The target is the transcription factor MBF1 from Gammaproteobacteria, and the sequence shown may be one domain of it.

Target sequence: MKTRHVTLSPRTSLSLRLFAGLIEEGRLRKGWTRDELAERVGVGVVTIRQVAKGSPRVAIGTYFEAATLVGVSLFSDDLDTLRREHDTQRERLTLLPKRASRQHDEPIDDDF

The binder is a 90-residue minibinder built from four helices.

Starting design: MSVEEIEAEFSSALESIWESFQSRLEQNGLADLIEEFEELVDDEDDDERPLRIVREQRSNPGWRRAWRRFQEEFARRFARFERRMREALS

The site on the target is mostly helical. Its middle is greasy: Leu14, Leu16, Leu18, Phe19, Leu22, Ile60, Tyr63 and Phe64. Charged residues lie around it, with Arg11 and Arg17 on one side and Glu24 and Glu25 on another, and a loop adds Val72, Ser73, Leu74 and Phe75. In the starting design, helix 1 faces Arg11, helices 2 and 3 cover Leu14, Leu18 and Leu22, and helix 4 runs over Phe19 towards Ile60. Every structure and every effect on binding described here comes from a prediction model's scoring of the interface; nothing is measured.

Each candidate is compared with the working design, which changes only when a candidate ranks better.

Problem: Pro50 of the binder opens helix 3 and rests against the target's Arg17 and Leu18. The mutation is P50E, which puts an acid near that arginine. Does the new charge help?

Solution: The candidate ranks worse, and the starting design remains the working design. The model finds no reliable placement for Glu50. A likely reason is that a charged side chain is a poor neighbor for Leu18, and that being near Arg17 does not make up for it.

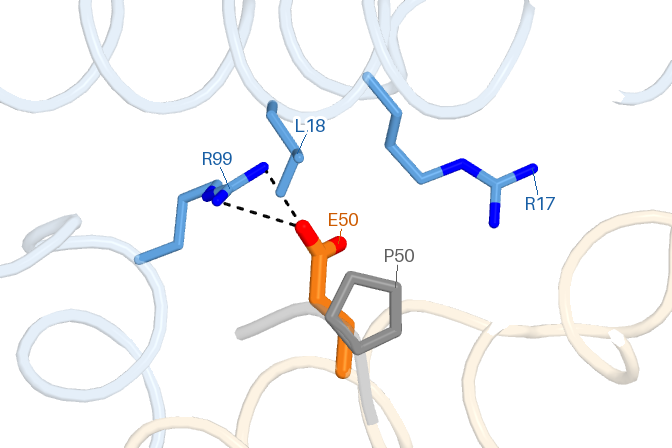
P50E on the binder, with the old side chain in gray, the new one in orange and the target's Arg17, Leu18 and Arg99 in blue. Each close-up shows one of several predicted models, with close polar atoms joined by dashes; the text counts only contacts that most of the models share.

Problem: Arg55, in helix 3, lies against the target's Glu25. The mutation R55K keeps the positive charge but changes the group that carries it. How much does that matter?

Solution: The two designs rank about the same, so the working design stays. Lys55 leaves Glu25 and only grazes Leu28, while the binder shifts slightly: Phe21 gains Leu18, Leu51 loses Gly21 and Phe74 loses Leu16. The conserved charge may be why so little changes.

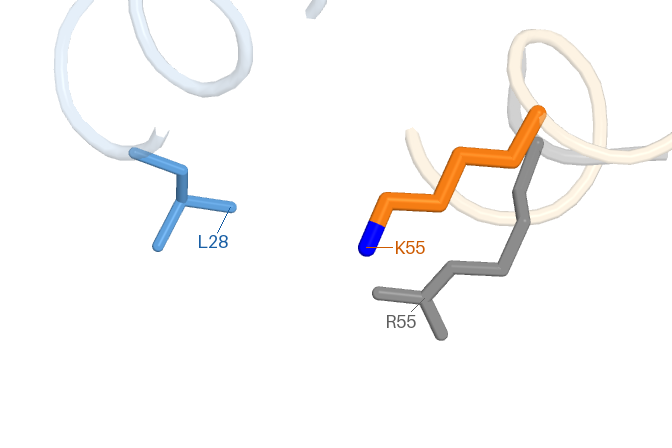
R55K near the target's Leu28, with the old binder laid onto the new pose.

Problem: Leu89 sits near the end of helix 4 and has no steady contact with the target. What happens when L89E swaps this greasy residue for an acid?

Solution: There is no real change in rank, and the mutation is not kept. Glu89 finds no partner either. The pose moves, and Glu15's salt bridge with Arg11 is lost, as are Phe74's contact with Leu16 and Phe78's with Tyr63. A side chain that meets nothing on the target probably has little direct say.

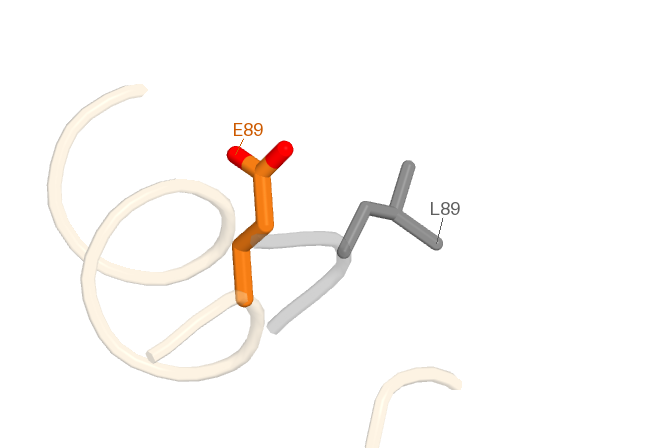
L89E, with the old binder laid onto the new pose and no target residue close enough to be drawn.

Problem: Glu72, in helix 4, also lacks a steady target contact. E72R reverses its charge. Can a residue outside the contact area matter?

Solution: This candidate ranks better and becomes the working design. Arg72 itself still makes no steady contact. Elsewhere, the binder's Glu7 forms a salt bridge with the target's Arg4, and Glu82 comes to rest on Gly61. Nothing in the contacts ties those gains to Arg72, so the cause stays open.

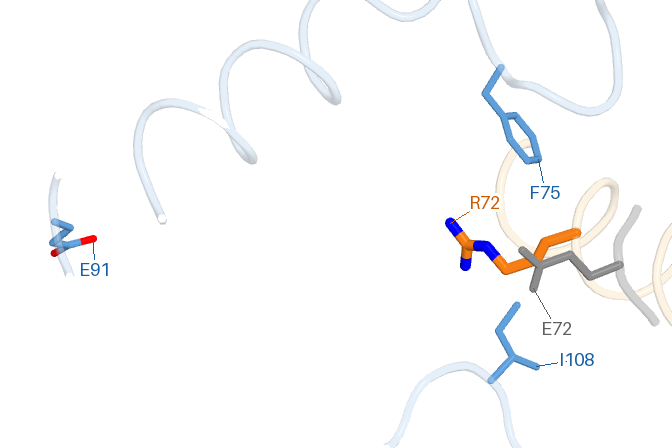
E72R, drawn with the target's Phe75, Glu91 and Ile108.

Problem: Glu7, in helix 1, now holds that salt bridge with the target's Arg4. E7S removes the charge and shortens the side chain. Is the salt bridge worth much?

Solution: The candidate ranks level with the working design, which stays in place. Ser7 just brushes Val6 and Thr7. The pose shifts: Leu51 gains Leu22, while Phe37 loses Leu18, and Phe78 and Glu82 both lose Gly61. The salt bridge seems to add little to predicted binding, perhaps because it sits at the rim.

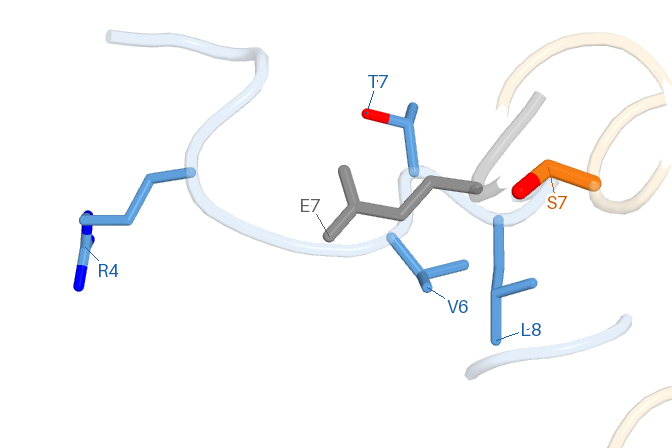
E7S beside the target's Arg4, Val6, Thr7 and Leu8.

Problem: Leu40, in helix 2, lies against the target's Leu14, and its backbone hydrogen-bonds to Arg17. L40I exchanges one greasy side chain for another of equal size but different branching. Does shape alone count?

Solution: The candidate ranks higher and is carried forward. Ile40 keeps Leu14 but loses the backbone bond. Asp47 gains a salt bridge with Arg17, and Leu51 gains Leu18 and Leu22; in exchange, Phe37 gives up Leu14 and Leu18, and Asp43 its backbone bond to Arg17. The new shape may let the neighbors settle differently, though the contacts show losses as well as gains.

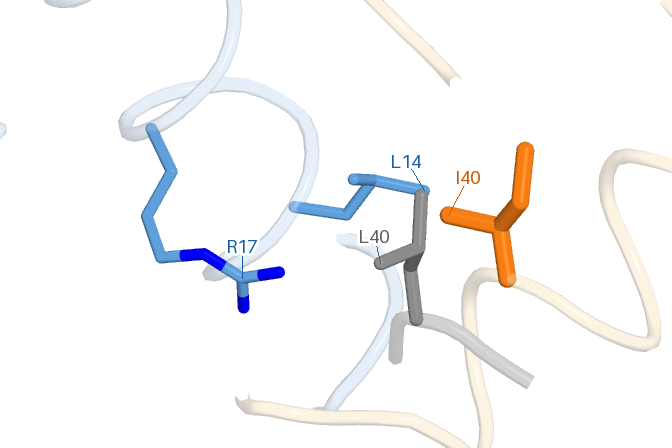
L40I against the target's Leu14 and Arg17.

Problem: Leu51, in helix 3, touches the target's Leu18, Gly21 and Leu22. L51Q keeps a similar length but makes the end of the side chain polar. Can this spot take it?

Solution: The candidate ranks far worse and is dropped. Gln51 has no dependable placement in the model. The likely reason is polarity: an amide buried among leucines gives up water and gets little back.

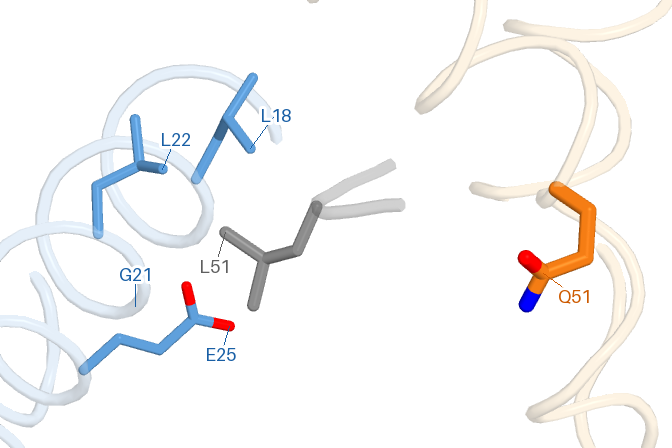
L51Q laid onto the earlier pose, near the target's Leu18, Gly21, Leu22 and Glu25.

Problem: Ala75, in helix 4, is a small residue resting on the target's Phe75. A75Q puts a longer, polar side chain there. Is there room for it?

Solution: Apparently not, since the candidate ranks far worse and the working design is unchanged. The model cannot place Gln75 with confidence. Extra size, polarity or both could be to blame at a close, greasy contact.

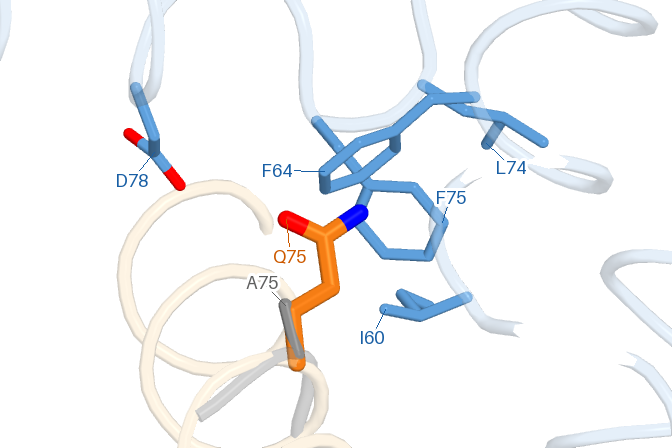
A75Q laid onto the earlier pose, with the target's Ile60, Phe64, Leu74, Phe75 and Asp78.

Problem: Phe74, in helix 4, reaches the target's Ser15, Leu16, Phe19 and Phe75. F74M keeps the side chain greasy but removes the ring. Is greasiness enough?

Solution: It is not, as the candidate ranks far worse and goes no further. Met74 keeps only Ser15. The pose shifts, and although Asp43 regains its backbone bond to Arg17 and Pro50 regains Leu18, Leu51 and Val54 both lose Leu18. The flat aromatic ring probably covers this surface in a way methionine does not.

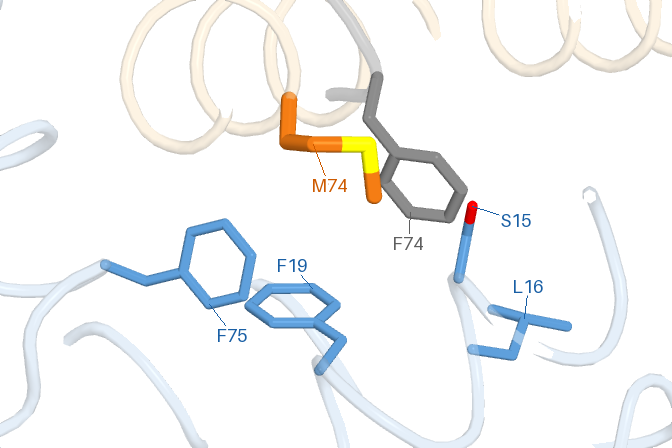
F74M facing the target's Ser15, Leu16, Phe19 and Phe75.

Problem: The double candidate R68D/A75Q turns Arg68, which grazes the target's Asp77 and Asp78, into an acid and again replaces Ala75, which rests on Phe75. How does the pair fare?

Solution: It ranks far worse, and the working design stays. Neither new side chain is placed reliably. A75Q alone already ranks far worse, so R68D does not rescue it. An acid facing two aspartates is unlikely to help, but its own effect is not isolated here.

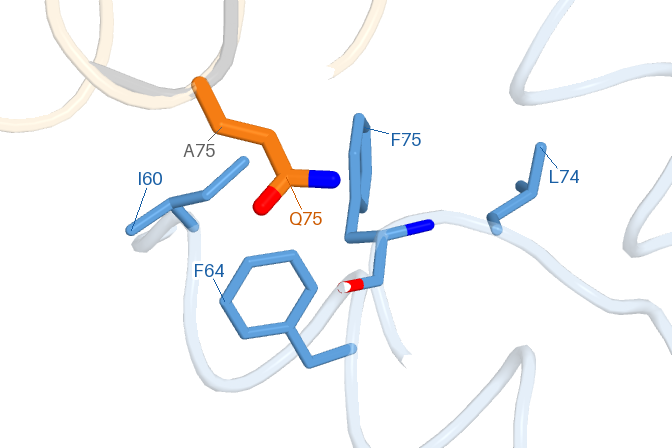
A75Q from the double candidate, laid onto the earlier pose near the target's Ile60, Phe64, Leu74 and Phe75.

Problem: E19D/W67I changes two helices at once. Glu19, in helix 1, only skims the target's Arg11, while Trp67, in helix 4, covers Leu18 and Phe19. What do a shorter acid and a smaller greasy residue do together?

Solution: The pair ranks better and becomes the working design. Asp19 now forms a salt bridge with Arg11, and Ile67 sits on Leu18 and Leu22. Helix 1 also resettles, with Phe10 moving from Leu8 and Thr12 to Ile60. Opposite charges meeting at Arg11 may contribute, but the two mutations are never separated, so neither earns the credit alone.

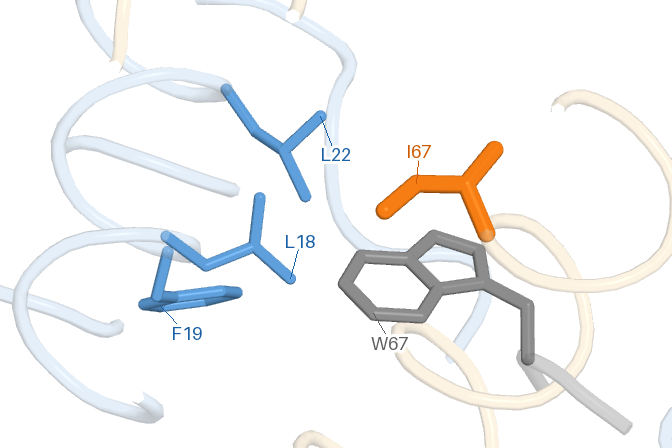
W67I from the double candidate, against the target's Leu18, Phe19 and Leu22.

Problem: Arg69, in helix 4, makes a salt bridge with the target's Asp111. R69K keeps the charge on a different side chain. Does the partnership survive?

Solution: The salt bridge goes, yet the rank is about the same, and the mutation is not adopted. Lys69 has no steady contact, and the pose shifts a little. This suggests that the bond to Asp111 carries little weight in the prediction.

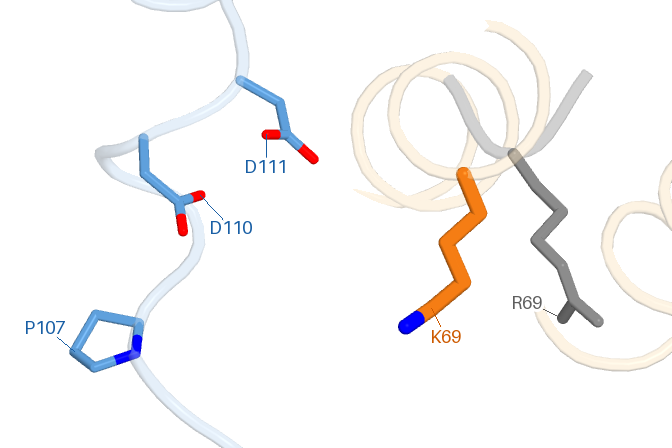
R69K near the target's Pro107, Asp110 and Asp111.

Problem: Glu82, towards the end of helix 4, has no steady contact in the current working design. E82H offers a ring in place of an acid. Does a new contact mean a better design?

Solution: Here it does not, because the candidate ranks worse and is set aside. His82 does reach Ile60, Phe74 gains Leu16 and Phe78 gains Tyr63. Against that, Phe10 loses Ile60, Val54 loses Gly21 and Phe78 loses Gly61. The contacts do not clearly explain the drop.

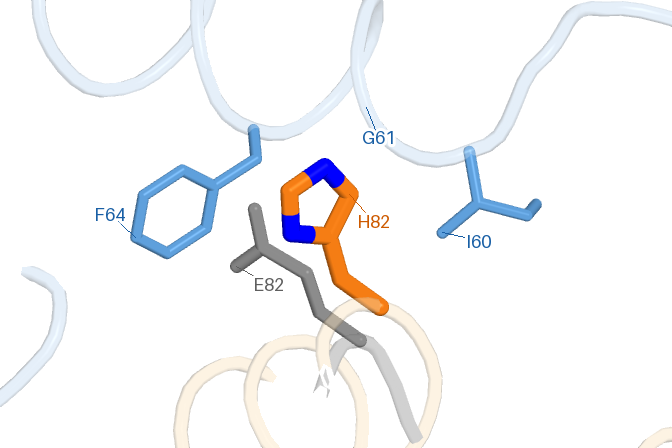
E82H with the target's Ile60, Gly61 and Phe64.

Problem: Arg72, which came in with an earlier mutation, now just brushes the target's Ile108. R72D reverses the charge once more. Is the positive charge still needed?

Solution: The ranking hardly moves, and the working design keeps Arg72. Asp72 skims Ser76, while Arg58 gains a contact with Arg29 and Phe74 one with Phe64. With so little touching the target, either charge seems tolerable in this later background.

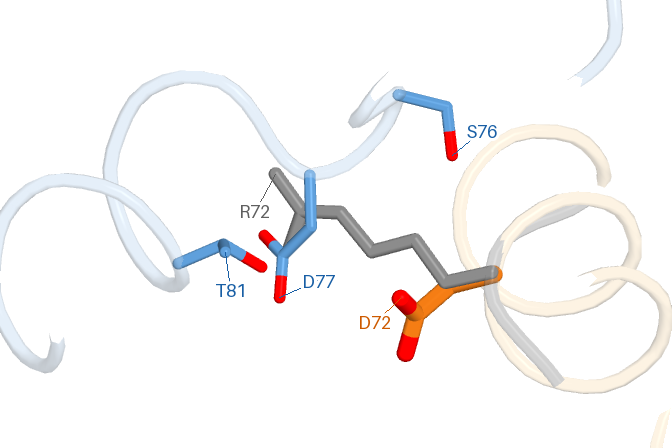
R72D near the target's Ser76, Asp77 and Thr81, with the old binder laid onto the new pose.

Problem: Arg69 and its salt bridge with the target's Asp111 come up again. R69V removes the charge altogether. Does that cost more than lysine did?

Solution: It makes no clear difference: the candidate ranks on a par with the working design, which is retained. Val69 has no steady contact. Since lysine and valine both leave the rank where it was, this salt bridge looks dispensable in the model.

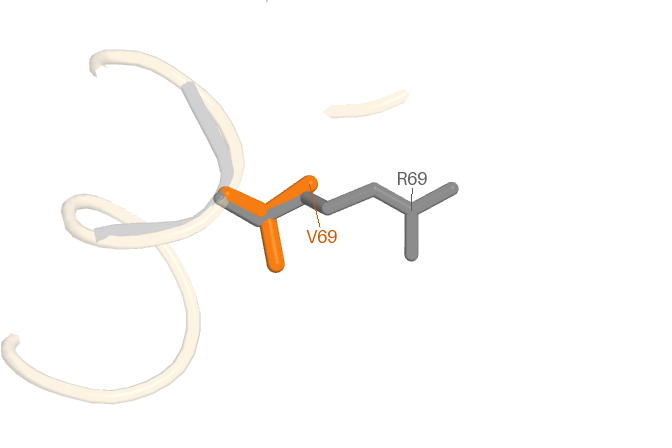
R69V, with the old binder laid onto the new pose and no target residue close enough to be drawn.

Problem: R72K/A75F pairs a mild change at Arg72, still brushing Ile108, with a large ring at Ala75, which has no steady contact in this working design. Can Phe75 fill space usefully?

Solution: The pair ranks worse and is not kept, even though the binder's new Phe75 touches the target's Phe19, Phe64, Ala67, Val72 and Leu74. Meanwhile Leu14 loses Ser15 and Leu16, and Glu15 loses its contact with Arg11. A bulky ring may push the rest of the binder out of place, but the pair does not isolate it.

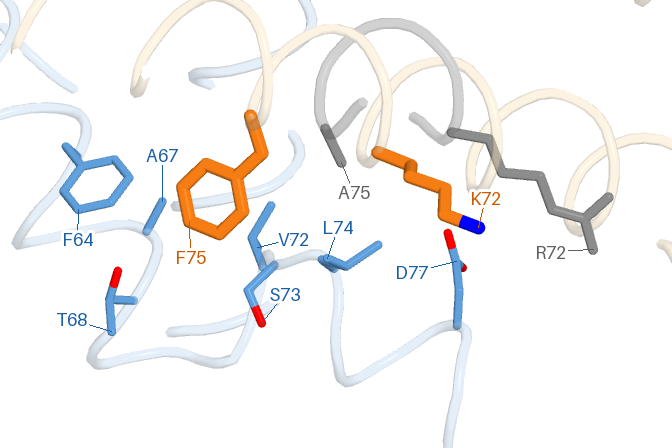
R72K/A75F among the target's Phe64, Ala67, Thr68, Val72, Ser73, Leu74 and Asp77.

Problem: Phe78, in helix 4, lies on the target's Ile60, Gly61 and Phe64. F78M trades the ring for a flexible, greasy chain. Does this position need an aromatic residue?

Solution: The candidate ranks higher, so Met78 joins the working design. It keeps Ile60 and Phe64 and adds Phe19 and Tyr63; Phe74 also gains Leu16, and the side chain of Glu82 hydrogen-bonds to the backbone of Gly61. Methionine's flexibility probably helps it fit between the target's rings.

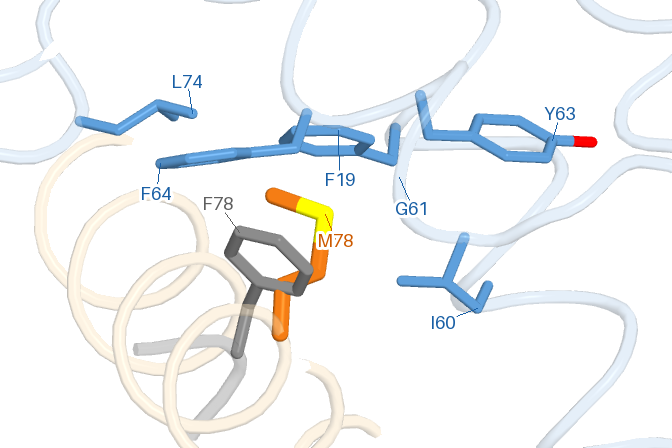
F78M among the target's Phe19, Ile60, Gly61, Tyr63, Phe64 and Leu74.

Problem: Val54, in helix 3, sits over the target's Gly21, Leu22 and Glu25. V54N is close in size but polar. Will the site accept it?

Solution: The candidate ranks far worse and is rejected. Asn54 keeps no steady contact, and the pose shifts: Leu14 loses Leu16, Asp19 loses its contact with Arg11 and Phe37 loses Leu14. Since size barely changes, polarity is the likely fault.

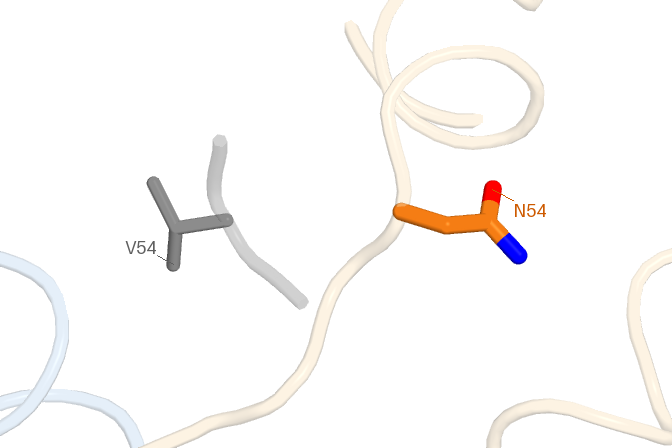
V54N, with the old binder laid onto the new pose and no target residue close enough to be drawn.

Problem: Trp18, in helix 1, spans the target's Arg11, Leu14, Ser15 and Leu18. W18L leaves a smaller greasy residue. Is the wide ring system needed?

Solution: The candidate ranks worse, and the working design stands. Leu18 of the binder reaches only Arg11 and Leu14. Gln22 gains a hydrogen bond to Arg11, but Ser11 loses its backbone bond to Thr12 and Leu14 its contacts with Ser15 and Leu16. The smaller side chain probably leaves part of the surface uncovered.

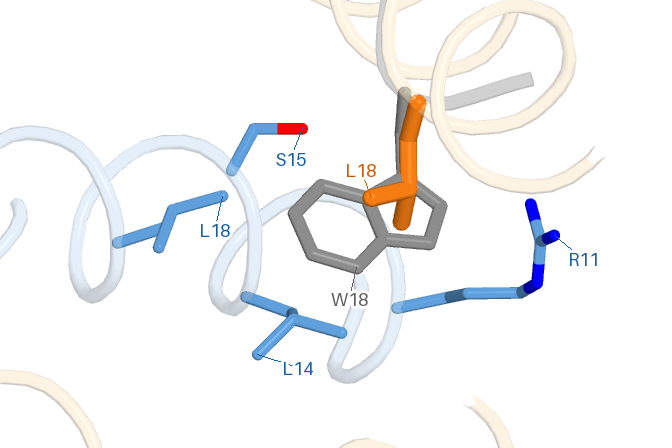
W18L beside the target's Arg11, Leu14, Ser15 and Leu18.

The best design overall is therefore the one completed by F78M, which also carries E72R, L40I and E19D/W67I. It ranks far better than the starting design, and its predicted interface is a confident one.

Final design: MSVEEIEAEFSSALESIWDSFQSRLEQNGLADLIEEFEEIVDDEDDDERPLRIVREQRSNPGWRRAIRRFQREFARRMARFERRMREALS

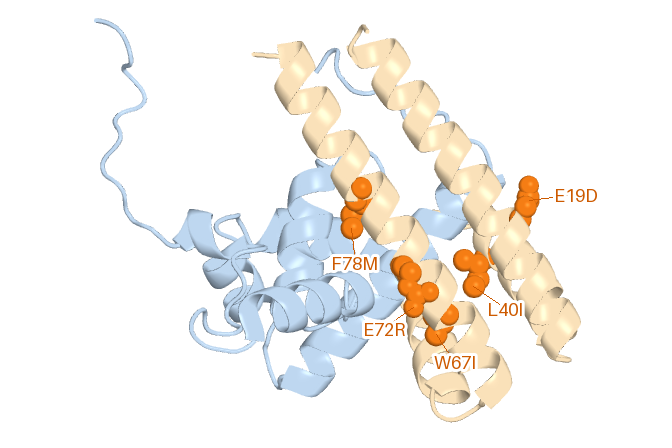
The whole final complex, with the target in pale blue, the binder in pale orange and the side chains that differ from the start as orange spheres.

What does this target want from a binder? The predictions favor a greasy core that follows the target's own. Leu51 and Val54 on helix 3 should stay greasy, since a polar side chain at either ranks far worse. Pro50 is better kept than exchanged for an acid. Trp18 and Phe74 call for broad aromatic rings, as smaller or more flexible greasy residues rank lower there. Position 78 differs, favoring methionine over phenylalanine, and position 40 prefers isoleucine to leucine.

Position 75 is best left small: glutamine ranks far worse, and phenylalanine ranks worse in a pair that does not isolate it. Asp19 and Ile67 work well together, but their shares are unknown. Acids facing Arg11 make chemical sense, and Glu82 is preferred to histidine for reasons the contacts leave unclear.

Other positions are forgiving. Changes at 7, 55, 69 and 89 barely alter the ranking, even where a salt bridge is lost. At 72, arginine improves on glutamate early on, yet aspartate later does about as well as arginine. The main things to avoid are polar groups in the greasy center, bulk at position 75, and the assumption that one more contact always means stronger predicted binding.